# An antibody Fv against a staphylococcal lactococcin 972 family bacteriocin

## The starting interface

The starting design is an antibody Fv that closes around a tryptophan-rich loop of its target, a lactococcin 972 family bacteriocin from Staphylococcus. All structures and binding changes described here are computed predictions, not experimental observations.

Target sequence: MISRFYCATSLVSAESIHAEGGIWNYGVGSKYVWSYYSHNEKYHTSTAIGRYRSESGSTKPGVEAQASAEKRWWWHNEAYYSVL

Starting design: VH: DVQLQESGPSLVKPSQTLSLTCSVTGDSVSRGDWSWIRKFPGNRLEYMGYVLDELRIYYNPSLKSRISITRDTSKNQYYLDLNSVTTEDTATYYCANPEGGYWGQGTLVTVSA VL: DIVLTQSPATLSVTPGNSVSLSCRASQSVGSYLHWYQQKSHESPRLLIKFASERLSGIPSRFSGSGSGTDFTLSINSVETEDFGMYFCQQISSSNPTFGGGTKLEIK

A model of the two together, with the target as the first chain:
Amino acid sequence: MISRFYCATSLVSAESIHAEGGIWNYGVGSKYVWSYYSHNEKYHTSTAIGRYRSESGSTKPGVEAQASAEKRWWWHNEAYYSVL
Amino acid sequence: DVQLQESGPSLVKPSQTLSLTCSVTGDSVSRGDWSWIRKFPGNRLEYMGYVLDELRIYYNPSLKSRISITRDTSKNQYYLDLNSVTTEDTATYYCANPEGGYWGQGTLVTVSA
Amino acid sequence: DIVLTQSPATLSVTPGNSVSLSCRASQSVGSYLHWYQQKSHESPRLLIKFASERLSGIPSRFSGSGSGTDFTLSINSVETEDFGMYFCQQISSSNPTFGGGTKLEIK
């Protein structure tokens, strides 16, 4: 399952939530958009899209998937996670 | 210095596919958002879509059934295909990287029988 | 979609005078609004991002203000090189849209 977070440009924004049995930390800062996701039971991924797409790749249970990219102003910056 | 140049036909018949190429020099199409924007007679602008990479492409919903934007990083080009055109698709077409402030000069495409 | 309504459609001004161009959004866009200039035979050029942030190299006579639904581009002491079309664009929604434009012309 892929869940999507979508954040427009400017102002610092950070969230930490429980999602699909794991913990999702994501946000947009002064330079970067990031997506960090951990799950203790299932393989998982994270993705951040700003000026480019950054992917963690398949990440084993107990390890935090991490992705970040330089933010863009022209378009929305985006954060995603998935549980495999 | 970054330059974008549109190329393709200036006249397309109704029901055909409009196909344009944007050639990029001074930067790589493998990074950033590479956009198509059009300007209609009467000066209305429409954002058509962008390609970031093969897994992240955006299309304007009004065009989604007819539009394809692709890239070829080996040629440093990206492309617009717009299917089933009508005379209402007559416009000046721009390729652009808005984040970097780079625009092509624009190419007028007329759709006429 | 979010509709941006620019007014007036045409604005005639004598060089040296000041003008204000309006852009109104059909729903709030926060500060996610950009202003473009397009002179004859040129591609669009970004002037102001995020309602009020002037880009490097843009003359200080250009300024932007507003938030939510009501936005203004101001040009103090218009110069002959400023004539042309001005467009607003919102990037708040998943489908960015442009306004219909204001033509700035010599009076």

Numbering is sequential along each chain. Binder residues are marked VH or VL, and unmarked residues belong to the target.

Both binder chains pack around the target's Trp73, Trp74 and Trp75, and VH Glu99 hydrogen-bonds to this loop's backbone. Nearby, salt bridges join VH Asp33 to Arg72, VH Asp53 to Arg53, VH Glu99 to Arg51 and VH Arg56 to Glu78. Each round is built on and compared with the baseline, the best design so far.

## The VH loops facing Arg53 and Arg72

In round 1, the variant with VH Asp33Ile, VH Leu52Asp and VL Gln89Ile shows a predicted loss in affinity. VH Ile33 rests against Arg72 but cannot pair with its charge, VH Asp52 leaves Tyr52, and VL Ile89 still meets Trp74. The binder shifts and also loses the Arg53 salt bridge, so weaker charge pairing is a plausible cause.

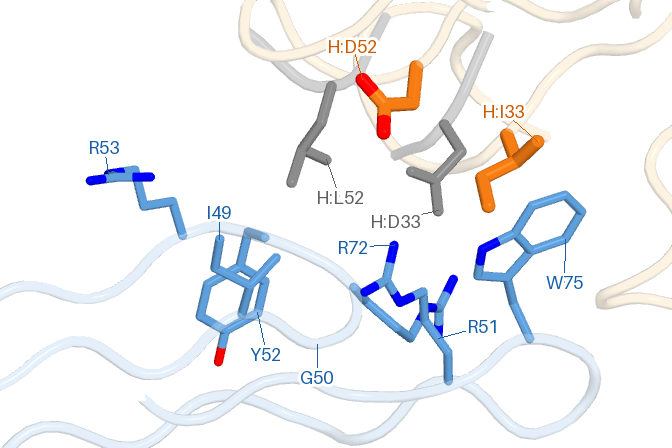
VH Leu52Asp and VH Asp33Ile near Tyr52, Arg72 and Trp75, with old side chains gray, new ones orange and target residues blue. In every panel, a dashed line is a polar contact in that particular model; the text goes by what most predictions agree on, which may be fewer bonds.

For VH Asp53Phe in round 2, the computed verdict is unfavorable. An uncharged ring replaces the carboxylate paired with Arg53. No reliable pose emerges, so the ring's contacts are unknown.

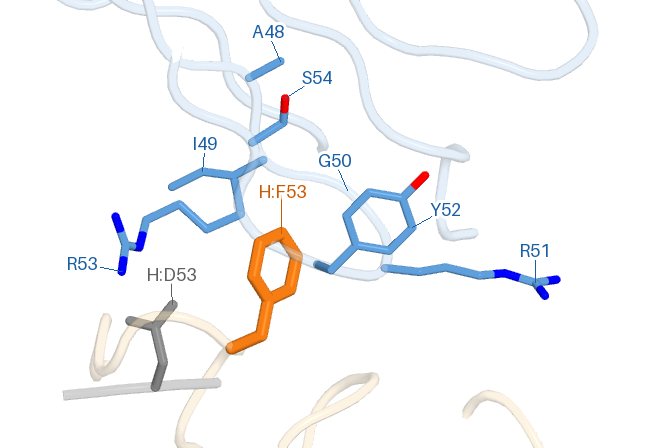
VH Asp53Phe laid onto the earlier pose, near Ile49, Tyr52 and Arg53.

Round 3 pairs VH Tyr50Phe with VH Leu52Glu, and the predicted outcome is a loss of affinity. VH Phe50 stays on Trp75 but lacks the hydroxyl that bonded to Arg72, while VH Glu52 gives up Tyr52 and only grazes Arg72. The pose moves, breaking the salt bridges of VH Asp33 and VH Asp53.

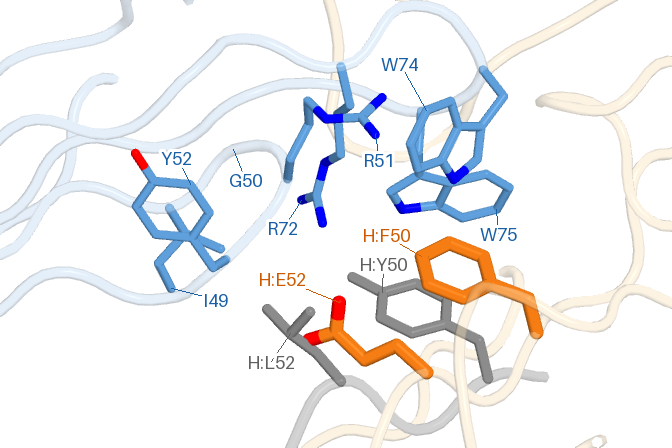
VH Tyr50Phe and VH Leu52Glu near Tyr52, Arg72 and Trp75.

## The VL contacts and the surroundings of Trp74

Round 4, combining VH Leu55Gly, VH Gly101Ile and VL Ile91Val, gives a large predicted loss in affinity. The mutations trim side chains that lay against Arg53 and Trp74 and add bulk at VH position 101, which had no stable contact. The complex cannot be modelled with confidence, leaving the cause open.

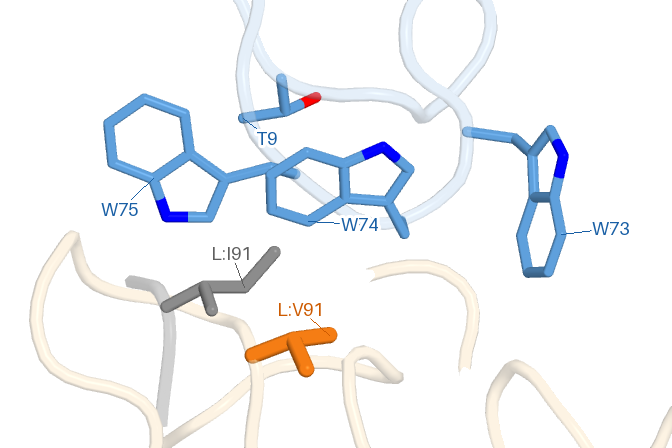
VL Ile91Val near Thr9, Trp73, Trp74 and Trp75.

With VH Leu52Val and VL Tyr32His in round 5, the modelled verdict is strongly unfavorable. In the baseline, VH Leu52 touches Tyr52, and VL Tyr32 lies against Ala8 and Thr9, bonding to the latter's backbone. Shorter side chains may not reach these partners, though the variant's placement is uncertain.

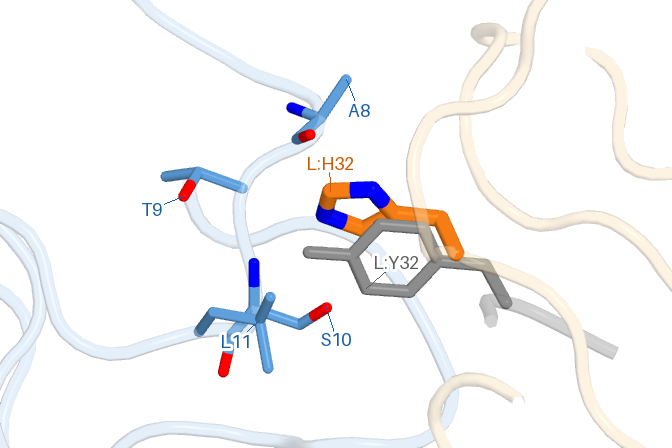
VL Tyr32His near Ala8, Thr9 and Ser10.

For VH Pro98Asp in round 6, the prediction is essentially unchanged affinity. Aspartate contacts Trp74 as proline did. VH Asp33 gains a hydrogen bond to Trp74, while VH Glu99 and VL Tyr32 lose bonds to the target backbone, perhaps an even trade. The mutation is not kept.

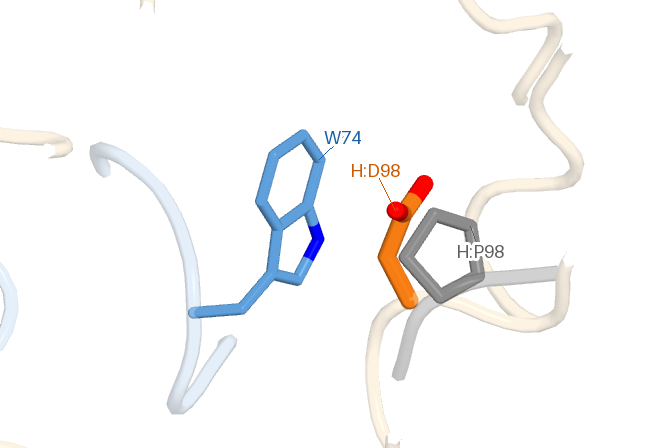
VH Pro98Asp beside Trp74.

The round 7 variant, VH Leu55Gly with VL Ile91Val and VL Ser94Tyr, shows a computed loss in affinity. VL Val91 still reaches Trp74 and VL Tyr94 settles against His76, but VH Gly55 has no side chain to offer Arg53. The binder shifts, and CDR-H2 loses its Arg53 salt bridge, Tyr52 packing and Arg72 hydrogen bond, which may outweigh the added VL contact.

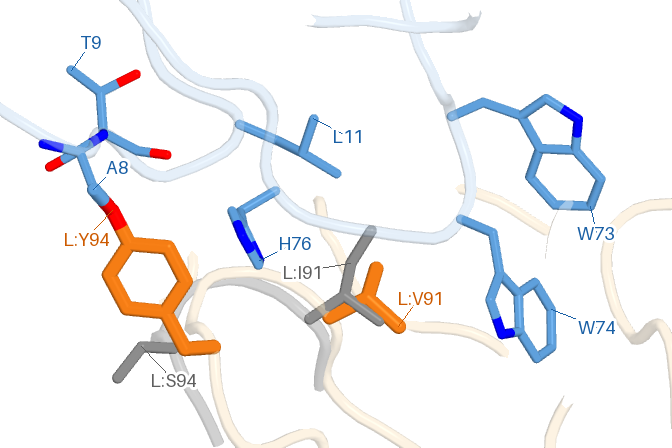
VL Ile91Val and VL Ser94Tyr near Trp74 and His76, with the old binder laid onto the new pose.

Turning to VH Asp33Glu, VH Leu52Phe and VH Tyr58Leu in round 8, the predicted verdict is neutral. VH Glu33 preserves the Arg72 salt bridge, VH Phe52 spreads over Ile49, Arg51 and Tyr52, and VH Leu58 remains on Trp75. The broader packing may be offset by VH Tyr50 losing its bond to Arg72. The baseline stands.

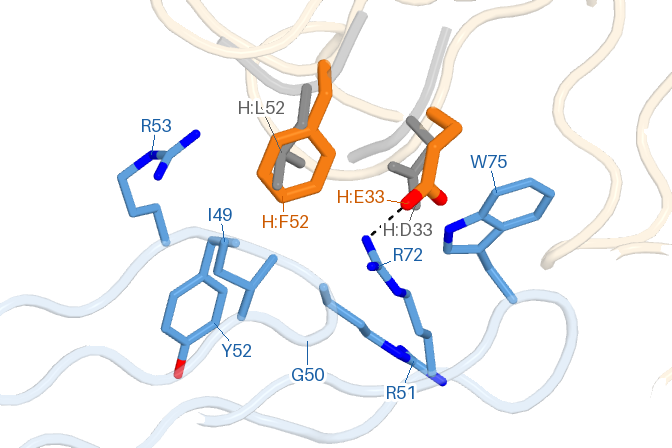
VH Leu52Phe and VH Asp33Glu near Ile49, Arg51, Tyr52 and Arg72.

Round 9 introduces VH Ser35Asp, and the expected affinity is about the same. Where serine only brushed Trp74, aspartate packs and hydrogen-bonds with it, but VL Tyr32 loses its hold on Thr9. These changes may cancel, and the starting design remains the baseline.

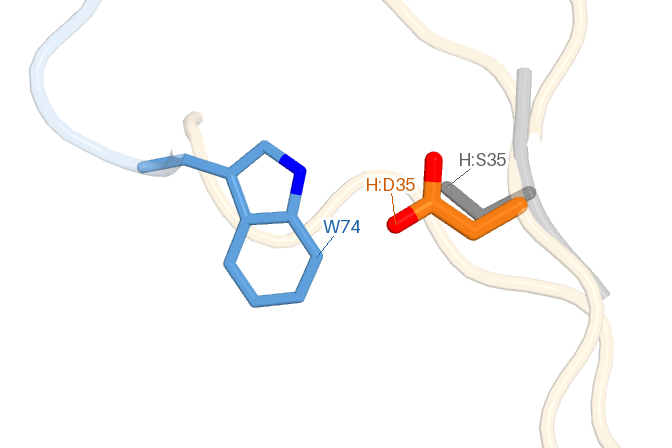
VH Ser35Asp beside Trp74.

## The loops around Arg51, Arg72 and Trp73

In round 10, the variant with VH Asp53Phe, VH Gly100Asp and VL Ile91Gln shows a predicted gain in affinity. In a shifted pose, VH Phe53 exchanges the Arg53 salt bridge for packing against Ile49, Arg51, Tyr52 and Arg72. VH Asp100 pairs with Arg51, where glycine made no steady contact. VL Gln91 keeps the packing on Trp74, reaches Trp75 and bonds to the Trp74 backbone, which an isoleucine side chain cannot do.

VH Asp53Phe alone was unfavorable, so the ring probably depends on one or both of its companions, or on the new pose. All three mutations enter the baseline.

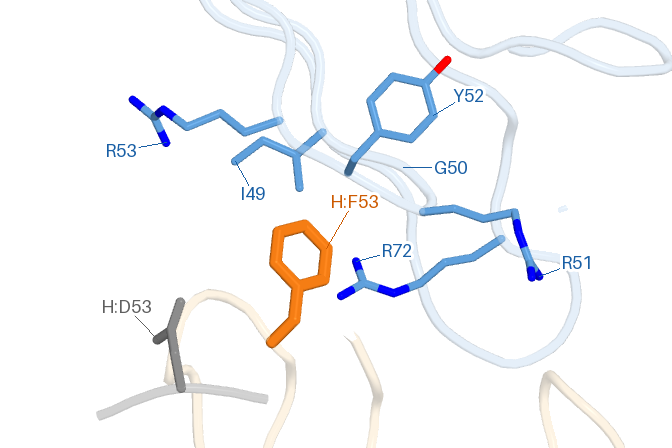
VH Asp53Phe near Ile49, Arg51, Tyr52 and Arg72, with the old binder laid onto the new pose.

For VH Gly101His in round 11, the computed verdict is favorable. A position without a stable contact now sets an imidazole ring against Trp73, plausibly covering more of the indole. VH Asp33 and VH Tyr50 also gain contacts with Trp74. The mutation is carried forward.

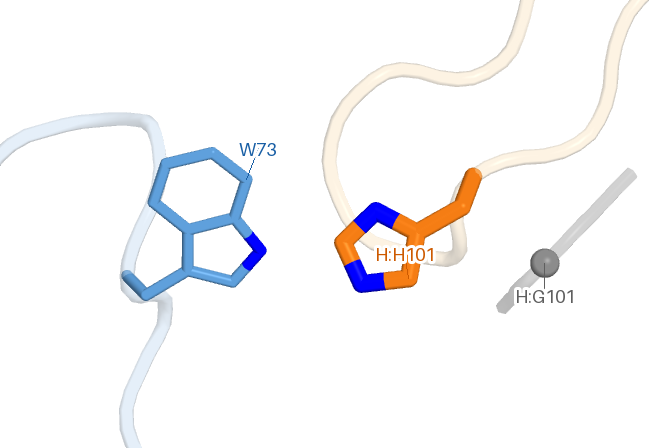
VH Gly101His beside Trp73.

Round 12 tests VH Asp33Ser, and the predicted outcome is a large loss of affinity. Serine still touches Trp74 but provides neither the hydrogen bond to it nor the salt bridge to Arg72. As the only mutation in the round, it points to the carboxylate as a main anchor.

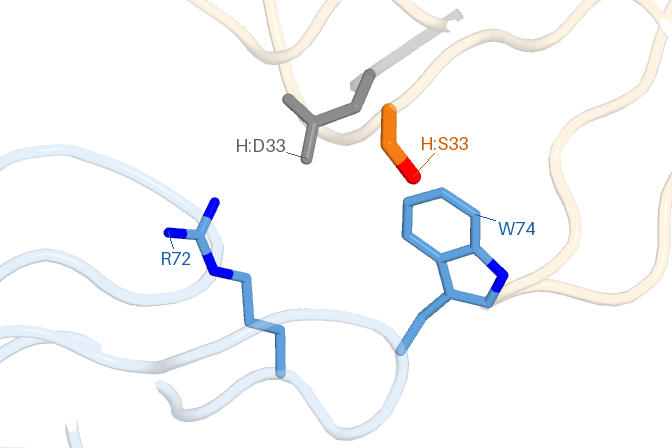
VH Asp33Ser near Arg72 and Trp74.

The round 13 variant, VH Glu54Asp with VL Arg54Ser, gives a modelled gain in affinity. The shorter VH Asp54 loses the Arg72 salt bridge that glutamate acquired in round 10, and VH Phe53 also leaves Arg72. VL position 54 has no lasting target contact before or after. The contacts do not explain the gain, and both mutations join the baseline.

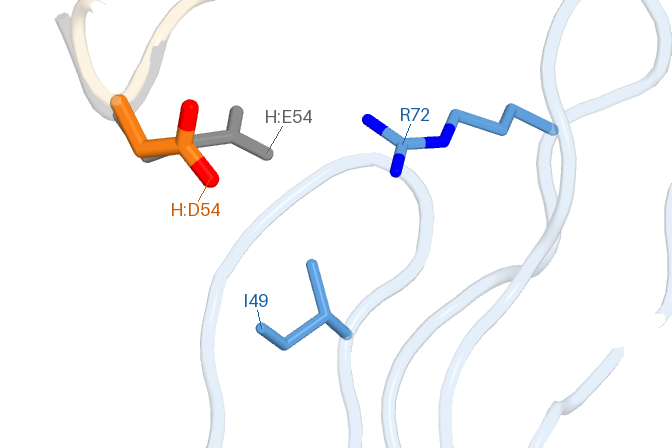
VH Glu54Asp near Ile49 and Arg72.

## Charged and aromatic contacts across the VH face

With VH Asp33Leu, VH Arg56Gly and VH Asp100Ser in round 14, the predicted verdict is strongly unfavorable. Their respective salt bridges to Arg72, Glu78 and Arg51 disappear, as does the one from VH Glu99 to Arg51. VH Leu33 only packs against Trp74, and a new bridge from VH Asp27 to Arg51 apparently cannot compensate. Given round 12, losing VH Asp33 could account for much of the drop.

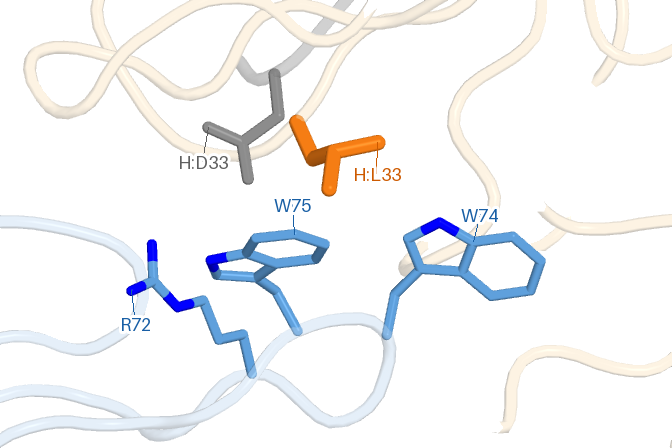
VH Asp33Leu near Arg72, Trp74 and Trp75.

Round 15 combines VH Phe53Asp, VH Pro98Leu and VL Gln91Gly, and the computed outcome is a large loss of affinity. VH Asp53 regains Arg53 but abandons Ile49, Arg51 and Tyr52, while VH Leu98 stays on Trp74. VL Gly91 trades the Trp74 contacts for a backbone bond to His76. The pose shifts and VH Leu52 leaves Trp74 and Trp75, suggesting a looser grip on that loop.

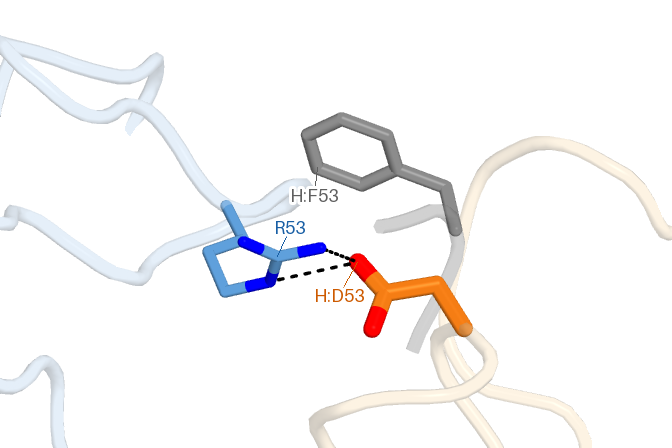
VH Phe53Asp beside Arg53, with the old binder laid onto the new pose.

In round 16, VH Phe53Asp alone shows a predicted loss in affinity. The Arg53 salt bridge again replaces the ring's packing, and VH Leu52 again leaves the tryptophans. Phenylalanine is thus favored in this background, the reverse of round 2. The steeper fall in round 15 suggests an added cost from one or both of its other mutations.

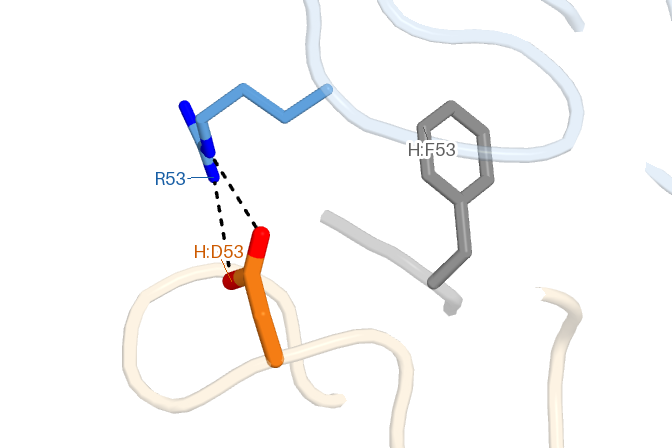
VH Phe53Asp and Arg53, with the old binder overlaid on the new pose.

For VH Tyr50Gln, VH Glu99Ile and VL Tyr32Asp in round 17, the modelled verdict is strongly unfavorable. VH Ile99 retains only packing on Trp74, losing the Arg51 salt bridge and the hydrogen bonds to Trp73 and Trp74. VH Gln50 keeps Trp75 but not Trp74, and VL Asp32 leaves Thr9. The lost glutamate network is a likely cause, although no variant isolates it.

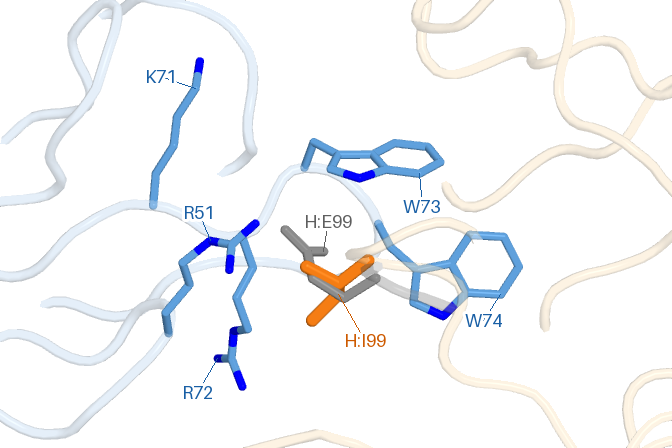
VH Glu99Ile near Arg51, Arg72, Trp73 and Trp74.

## The interface as a whole

The best design is the round 13 baseline, with a confidently modelled interface and far better predicted binding than the start. It carries Asp53Phe, Glu54Asp, Gly100Asp and Gly101His in VH, and Arg54Ser and Ile91Gln in VL.

Final design: VH: DVQLQESGPSLVKPSQTLSLTCSVTGDSVSRGDWSWIRKFPGNRLEYMGYVLFDLRIYYNPSLKSRISITRDTSKNQYYLDLNSVTTEDTATYYCANPEDHYWGQGTLVTVSA VL: DIVLTQSPATLSVTPGNSVSLSCRASQSVGSYLHWYQQKSHESPRLLIKFASESLSGIPSRFSGSGSGTDFTLSINSVETEDFGMYFCQQQSSSNPTFGGGTKLEIK

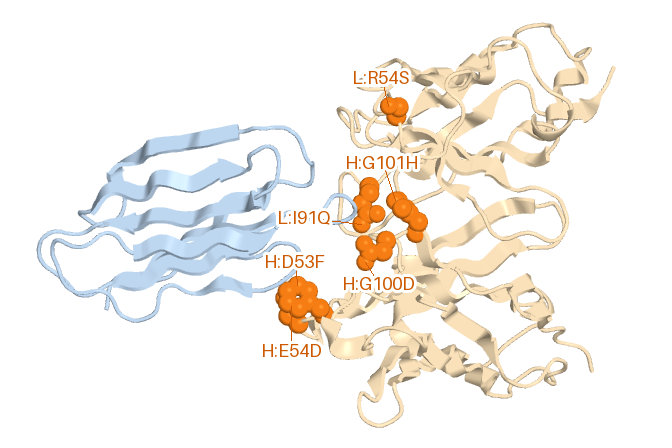
The final complex, with the target pale blue, the binder pale orange and side chains that differ from the start as orange spheres.

The predictions favor a binder that encloses Trp73, Trp74 and Trp75 while pairing acids with Arg72 and Arg51. Single mutations support a carboxylate at VH position 33, histidine at VH position 101 against Trp73, and phenylalanine at VH position 53 against Ile49, Arg51 and Tyr52. That last preference appears only in a background containing VH Asp100 and VL Gln91. Combined mutations suggest, less firmly, acids at VH positions 99 and 100 for Arg51, glutamine at VL position 91 for the Trp74 backbone, and VH Tyr50 and VH Leu52 for tryptophan packing.

The predictions disfavor removing the charge at VH position 33, and also combinations that put an acid at VH position 52, glycine at VH position 55 or a nonpolar residue at VH position 99. An added contact is not enough on its own if existing ones are lost in exchange.